# A nanobody against the sulfurtransferase DsrE

The target, sulfurtransferase DsrE: MKFAIALFCAAHAPSSRRALLFAQAALAGGHEIVRLFFYQDGVYSASNAIVAPQDEQDIARQWREFVSAHQLDSVVCIAAALRRGVLNQDEATRYQRSAVSLEAPWELSGLGQLHDAAQAADRLICFGGP

The starting nanobody, numbered sequentially rather than by an antibody scheme: QVQLQESGGGLVQAGGSLRLSCTYSGQTSGIKVMGWFRQAPGKERETVATILTFIDVTQYADAVKGRFTISRDNAKDTVYLEMNSLKPEDTAVYYCASSDSGDLGGDYTNWGQGTQVTVSS

Predicted complex (target, then binder):
Amino acid sequence: MKFAIALFCAAHAPSSRRALLFAQAALAGGHEIVRLFFYQDGVYSASNAIVAPQDEQDIARQWREFVSAHQLDSVVCIAAALRRGVLNQDEATRYQRSAVSLEAPWELSGLGQLHDAAQAADRLICFGGP
Amino acid sequence: QVQLQESGGGLVQAGGSLRLSCTYSGQTSGIKVMGWFRQAPGKERETVATILTFIDVTQYADAVKGRFTISRDNAKDTVYLEMNSLKPEDTAVYYCASSDSGDLGGDYTNWGQGTQVTVSS
Repeated sequence: MKFAIALFCAAHAPSSRRALLFAQAALAGGHEIVRLFFYQDGVYSASNAIVAPQDEQDIARQWREFVSAHQLDSVVCIAAALRRGVLNQDEATRYQRSAVSLEAPWELSGLGQLHDAAQAADRLICFGGP
Repeated sequence: QVQLQESGGGLVQAGGSLRLSCTYSGQTSGIKVMGWFRQAPGKERETVATILTFIDVTQYADAVKGRFTISRDNAKDTVYLEMNSLKPEDTAVYYCASSDSGDLGGDYTNWGQGTQVTVSS
């Protein structure tokens, strides 16, 4: 089965951990993840600036490692990221900002990537939505 | 309880167009997915088009891609199916359905009564 996964909540929210566990289980079960899409507060799960307290799991780091290990197609919504101050080097330069918190493996792109993923997948599963 | 009511079905010649409407009411604040389904006589019900209610993300069956458009108007609690370039194969009862799960392509829990669409050759 082909899954697309959309994450709408920050790394510390329970739904982010549930999404990661689902994604891990989907791959372990022999399914395919055609795209991960991080939207709204979900863009924070991709930020390299998140610091987890010592007694908590670092879900943002786990997402980054998971995406890298499986070479997953992973997209962060550019409009949601810009609005939240989550910038890669190109966008920080473009808007004359000094902070860069988004880097590989994450790709900034538009909401069309979520639409395309939904069309390519058998199921689109959203975590942490309204 | 969610109540769904379809309208806009009818008889149309091949190549024609129809617009279906589905109005939802009741305990609707939890609805995350709306969809259109169809069932022709002697066939199983099949997905036509689905949409998230909180973002314009859609899925379409291959048979209708490029010809049908699902859309929503949350202010009117209504989901539409714009059907263009209709073919006799599109003849079916069309159902509206909803789910509280953010799972396009998942199961649906609330269903309307259906509206007949008949496309003559």

All structures here are computed, and each mutation's effect comes from comparing predicted interfaces, with nothing measured in a lab.

## The CDR3 and CDR2 loops

What happens when D103E lengthens an acidic side chain in the nanobody's CDR3? The mutant ranks far lower than the starting sequence, which remains the working design. Asp103 forms a salt bridge with the target's Arg123 and rests against its Ile125, whereas with Glu103 the nanobody cannot be placed on the target with confidence. Glutamate has the same charge and just one more methylene group, so charge alone seems insufficient here. Reach and geometry probably matter too.

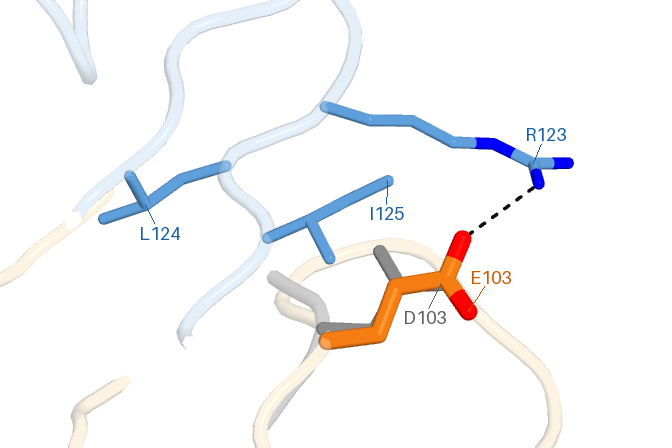
D103E beside target residues Arg123, Leu124 and Ile125, with the old side chain in gray, the new one in orange and the target's residues in blue. In every panel, a dashed line is a polar contact in that particular model; the text counts only contacts that most of the models share.

How does CDR2 respond to losing a side chain through D56G? The mutation is predicted to be helpful and enters the working design. Position 56 only grazes the target's His115 before and after, so the differences lie with its neighbors. The nanobody's Leu52 now meets target Phe8, and its Phe54 trades contact with target Cys126 for Tyr39 and Gln40. Glycine allows backbone angles that other residues find costly, which may let the loop settle more comfortably.

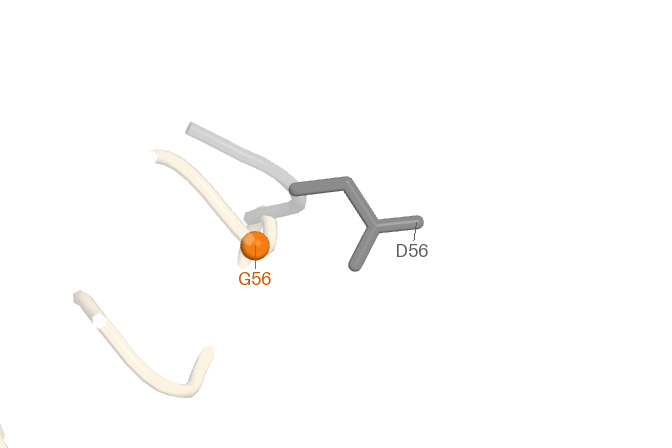
The site of D56G, with no target residue near enough to be drawn.

Can the next position take a polar residue, as in V57N? This trial ranks far lower, and valine stays. Val57 sits against the target's Leu114, His115 and Leu124, a largely hydrophobic patch, and the asparagine version has no reliable docked arrangement. An amide pressed against leucines would likely give up its hydrogen bonds to water without finding replacements.

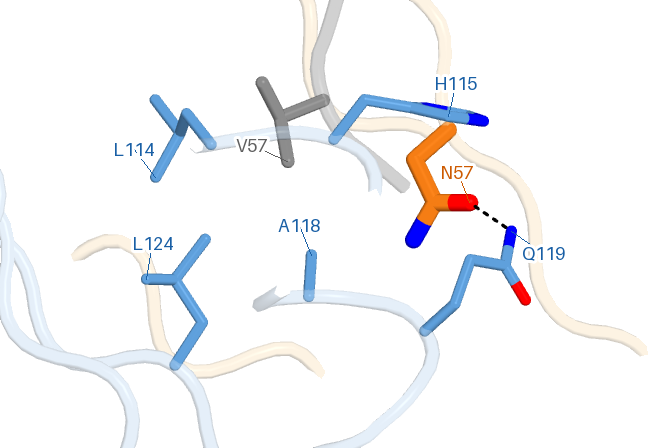
V57N among target residues Leu114, His115, Ala118, Gln119 and Leu124.

## Position 59 and the far end of CDR3

What about the opposite kind of swap, polar to hydrophobic, with Q59L in CDR2? It is predicted to be very harmful and is dropped. In the working design, Gln59 hydrogen bonds to the backbone of the target's Ala118 and Leu124 while lying against its Arg123 and Leu124. With leucine, no convincing complex emerges. A leucine side chain offers similar bulk but cannot make hydrogen bonds, which is a plausible reason for the loss.

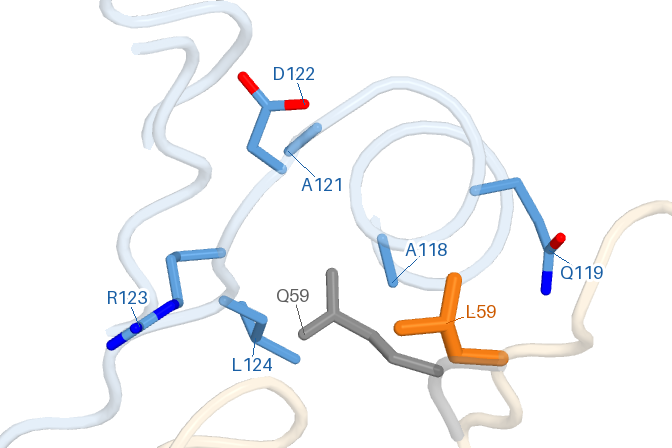
Q59L with the surrounding target residues, including Ala118, Ala121, Arg123 and Leu124.

How does Q59R/G105Y fare, with arginine at that site and tyrosine in CDR3? The pair ranks far below the working design, and neither mutation is kept. Gln59 had its hydrogen bonds to the target backbone, while Gly105 only brushed the target's Arg123 and Leu124. After the swap, the nanobody's placement is uncertain. The new arginine could be repelled by target Arg123, or the tyrosine could crowd the loop, but this trial cannot separate the two.

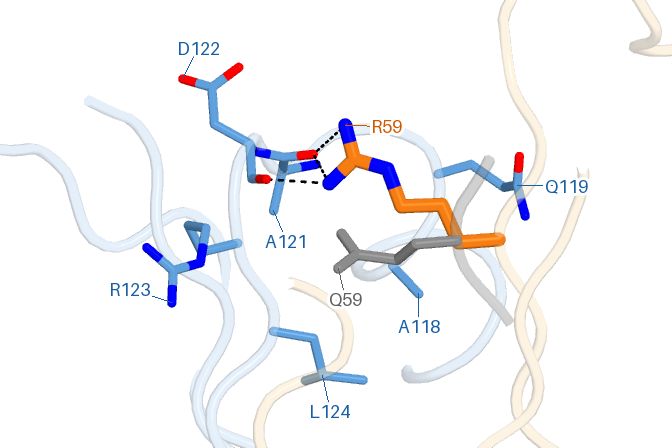
Q59R near target residues Ala118, Asp122, Arg123 and Leu124.

Does Y108F/T109D, at the far end of CDR3, make a difference? It ranks higher, and both mutations are carried forward. One removes a hydroxyl group from an aromatic ring and the other adds a negative charge. Neither position has a lasting contact with the target before or after, so the contacts do not explain the gain, and neither mutation can be credited alone.

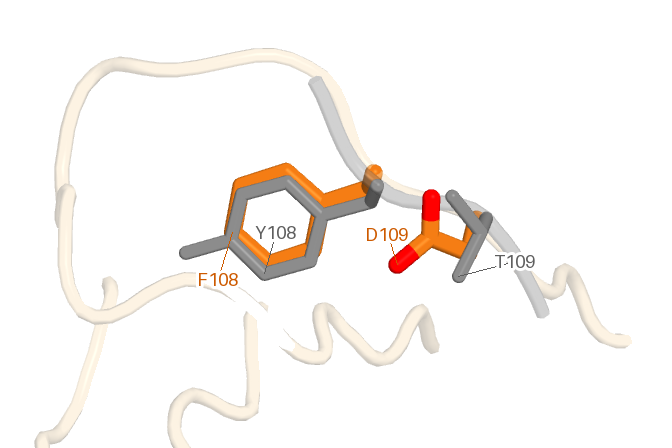
Y108F/T109D, with no target residue close enough to appear.

Back in CDR2, what does a large aromatic ring do in Q59W? The prediction is that it does great harm, so the working design keeps glutamine. At this stage Gln59 hydrogen bonds to the backbone of target Ala118, Ala121 and Leu124, and tryptophan leaves the complex without a dependable pose. Its indole can donate a hydrogen bond, but is bulky and rigid. Together with the leucine and arginine trials, this suggests that the site suits a slim, neutral amide that can both donate and accept.

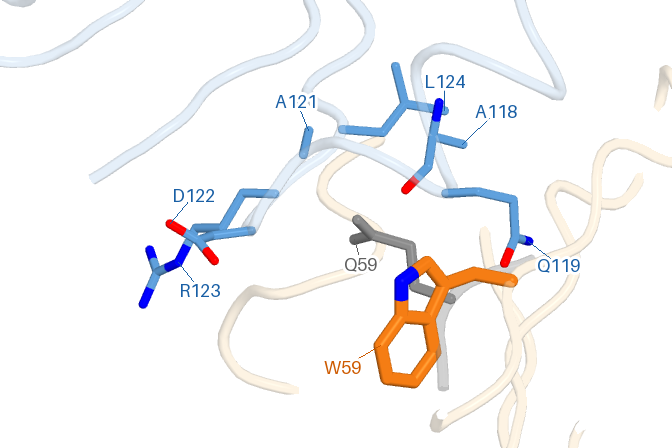
Q59W alongside target residues Ala118, Gln119, Ala121, Arg123 and Leu124.

## The middle of CDR3

What comes of changing two adjacent residues with G102A/D103H? The result ranks far lower and is set aside. Ala102 preserves the backbone-to-backbone hydrogen bond that glycine made with the target's Cys126. His103 still touches target Ile125, but the salt bridge to Arg123 is gone.

Contacts shift elsewhere too. The nanobody's Lys32 gains a hydrogen bond to the backbone of target Pro130, and its Ile55 reaches target Phe8 and Tyr39. Meanwhile its Leu52, Phe54 and Val57 lose the target's Phe8, Tyr39 and Leu124, respectively. The missing salt bridge is a reasonable suspect, although the alanine may share the blame.

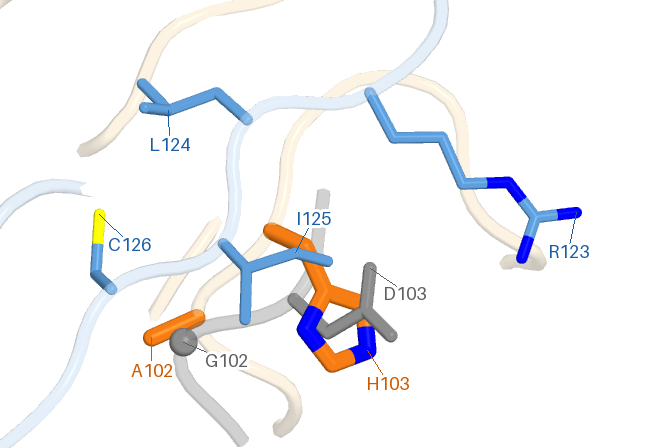
G102A/D103H along the target stretch from Arg123 to Cys126.

Can an amide of similar size stand in for leucine, as in L104N? This mutation is predicted to be very harmful, and leucine is retained. Leu104 both nestles against the target's Leu124 and shares a backbone hydrogen bond with it. With Asn104 the nanobody docks differently, and the new residue lies against target Tyr39 instead. Asparagine has the same backbone atoms to offer, so the hydrophobic side chain probably helps hold the original pairing in place.

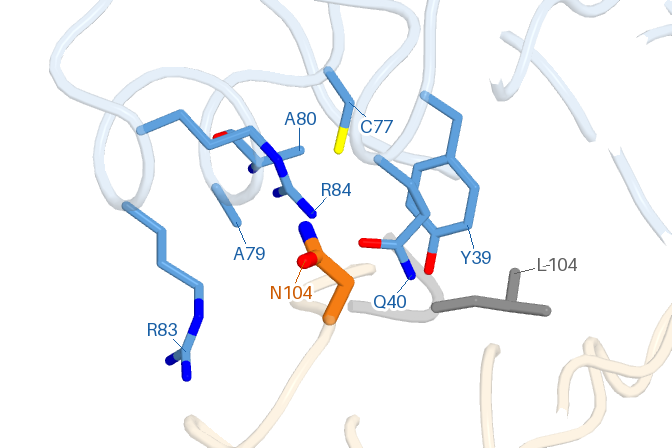
L104N, with the old nanobody laid onto the new pose, near target residues including Tyr39, Gln40, Cys77 and Arg83.

What if G106E adds an acidic side chain further along the loop? It ranks far lower and is not adopted. Gly106 makes only glancing contact with the target's Arg123. Glutamate might seem a natural partner for that arginine, yet the mutant yields no trustworthy binding pose. The loop may need glycine's small size or flexibility here, though the contacts alone do not settle it.

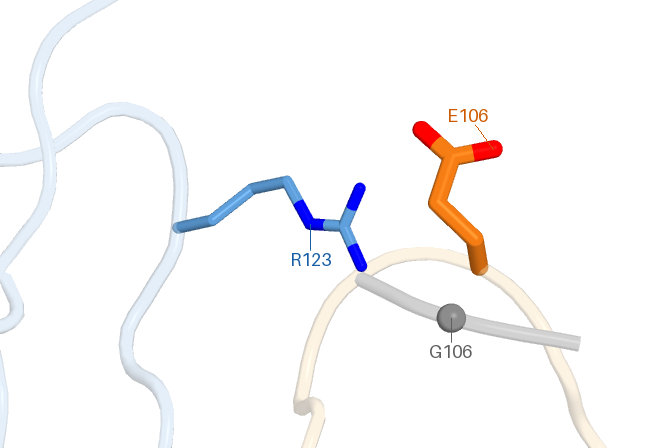
G106E next to the target's Arg123.

## The hydrophobic side chains of CDR2

How does F54Q, which trades a ring for an amide, compare with the working design? It is predicted to be strongly harmful, so phenylalanine remains. Phe54 lies against the target's Tyr39, Gln40 and Pro130, and of these Gln54 keeps only Pro130. The nanobody's Leu52 also loses touch with target Phe8. A broad, flat ring packs well against tyrosine and proline, and a flexible polar chain apparently cannot cover the same surface.

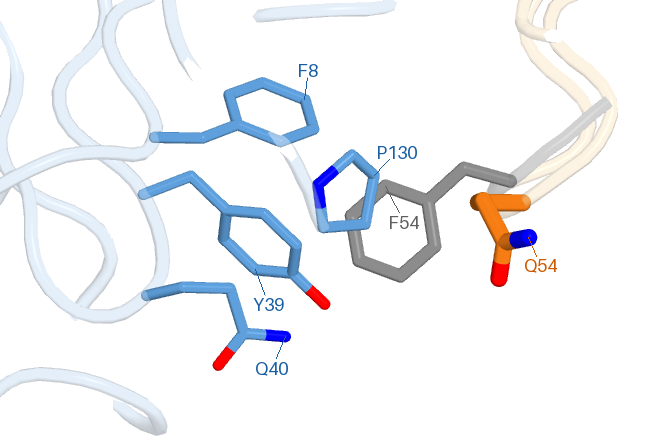
F54Q with target residues Phe8, Tyr39, Gln40 and Pro130.

And what does one extra carbon do in V57I? The mutant ranks higher and becomes the working design. Ile57 touches the same target residues as valine did, Leu114, His115 and Leu124, and the nanobody's Ile55 picks up a contact with target Tyr39. Isoleucine keeps valine's branched, hydrophobic character and may fill the patch more completely. That reading also fits the steep drop with asparagine at this position.

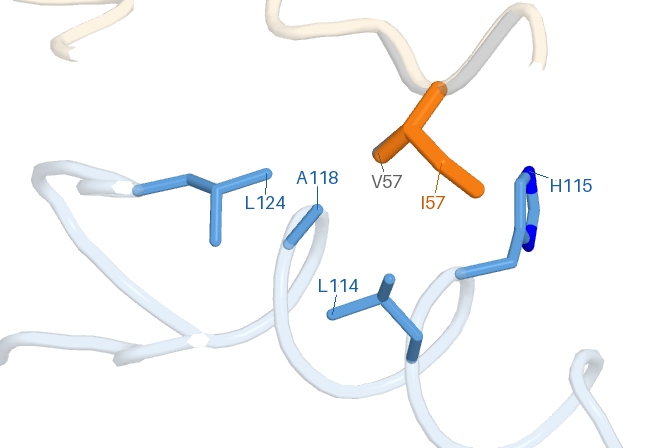
V57I against target residues Leu114, His115, Ala118 and Leu124.

## Charged side chains in CDR3 and CDR1

Does isoleucine suit CDR3 when introduced as D103I? The mutation is predicted to be harmful and is left out. Ile103 leans on the target's Arg123 and Ile125 but cannot form aspartate's salt bridge. The nanobody's Gly105 backbone gains a hydrogen bond to that arginine, and its Ile55 meets target Phe8. However, its Leu52, Phe54 and Ile57 part from target Phe8, Tyr39 and Leu124, respectively. The new contacts seem not to make up for those given up.

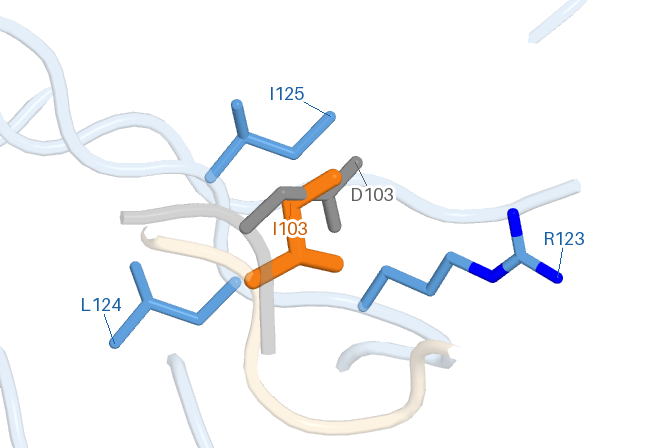
D103I beside target residues Arg123, Leu124 and Ile125.

What about a small polar residue there, with D103S? This one ranks far below the working design, which keeps aspartate. Ser103 has no salt bridge and merely skims the target's Arg123, Leu124 and Ile125. The gains and losses elsewhere match those seen with isoleucine, so the larger drop may reflect the loss of packing on top of charge. With the glutamate and histidine trials also ranking far lower, the site appears to favor aspartate's particular combination of charge and length.

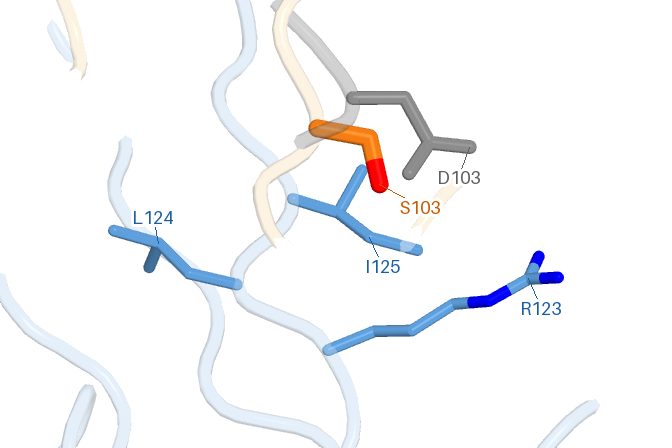
D103S beside target residues Arg123, Leu124 and Ile125.

What is the effect of removing a charge from CDR1 with K32M? The design ranks lower, and lysine stays. Lys32 rests on the target's Pro130, and Met32 extends that contact to Phe8 and Gly129, while the nanobody's Phe54 loses target Gln40. Methionine may disturb the packing of Phe54, or lysine's charge may be useful near the end of the target chain. Either way, touching more of the target does not guarantee a higher rank.

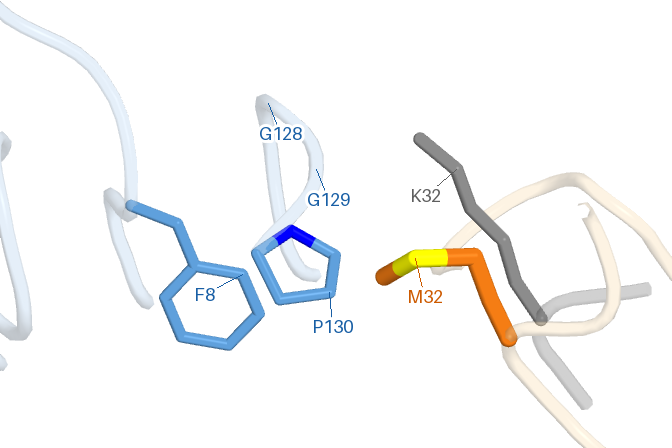
K32M with target residues Phe8, Gly128, Gly129 and Pro130.

## The interface as a whole

The best design carries D56G/V57I/Y108F/T109D. It ranks far higher than the starting nanobody, and its interface is predicted with confidence.

Its sequence: QVQLQESGGGLVQAGGSLRLSCTYSGQTSGIKVMGWFRQAPGKERETVATILTFIGITQYADAVKGRFTISRDNAKDTVYLEMNSLKPEDTAVYYCASSDSGDLGGDFDNWGQGTQVTVSS

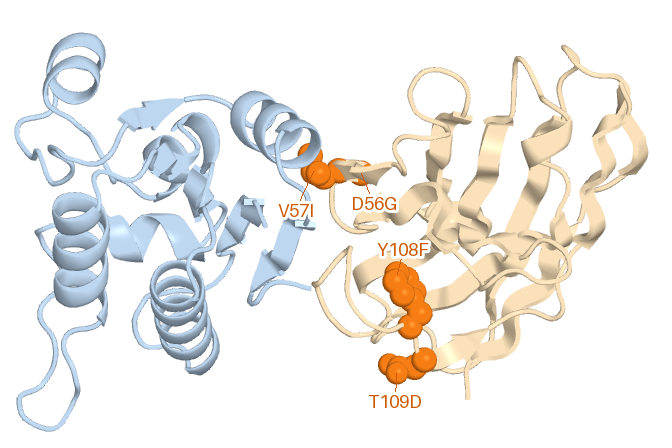
The whole final complex, with the target in pale blue, the nanobody in pale orange and the side chains that differ from the start as orange spheres.

Against DsrE, the predictions favor a CDR3 that pairs with the target strand from Arg123 to Cys126. The nanobody's Gly102 and Leu104 supply backbone hydrogen bonds, Leu104 adds hydrophobic packing, and the short, acidic Asp103 forms a salt bridge with target Arg123.

In CDR2, they favor an aromatic ring at position 54, against the target's Phe8, Tyr39, Gln40 and Pro130, flanked by the nanobody's Leu52 and Ile55. Position 57 does best with a branched hydrophobic residue, isoleucine ahead of valine, facing target Leu114, His115 and Leu124. Position 59 calls for glutamine, whose amide bonds to the target backbone. Around this core, the preferred nanobody residues are Lys32, Gly56, Gly106 and the Phe108/Asp109 pair.

The predictions argue against polar amides at nanobody positions 54, 57 and 104, hydrophobic or bulky replacements for Gln59, methionine at 32 and glutamate at 106. They also disfavor every replacement tried for Asp103, even the one that keeps its charge.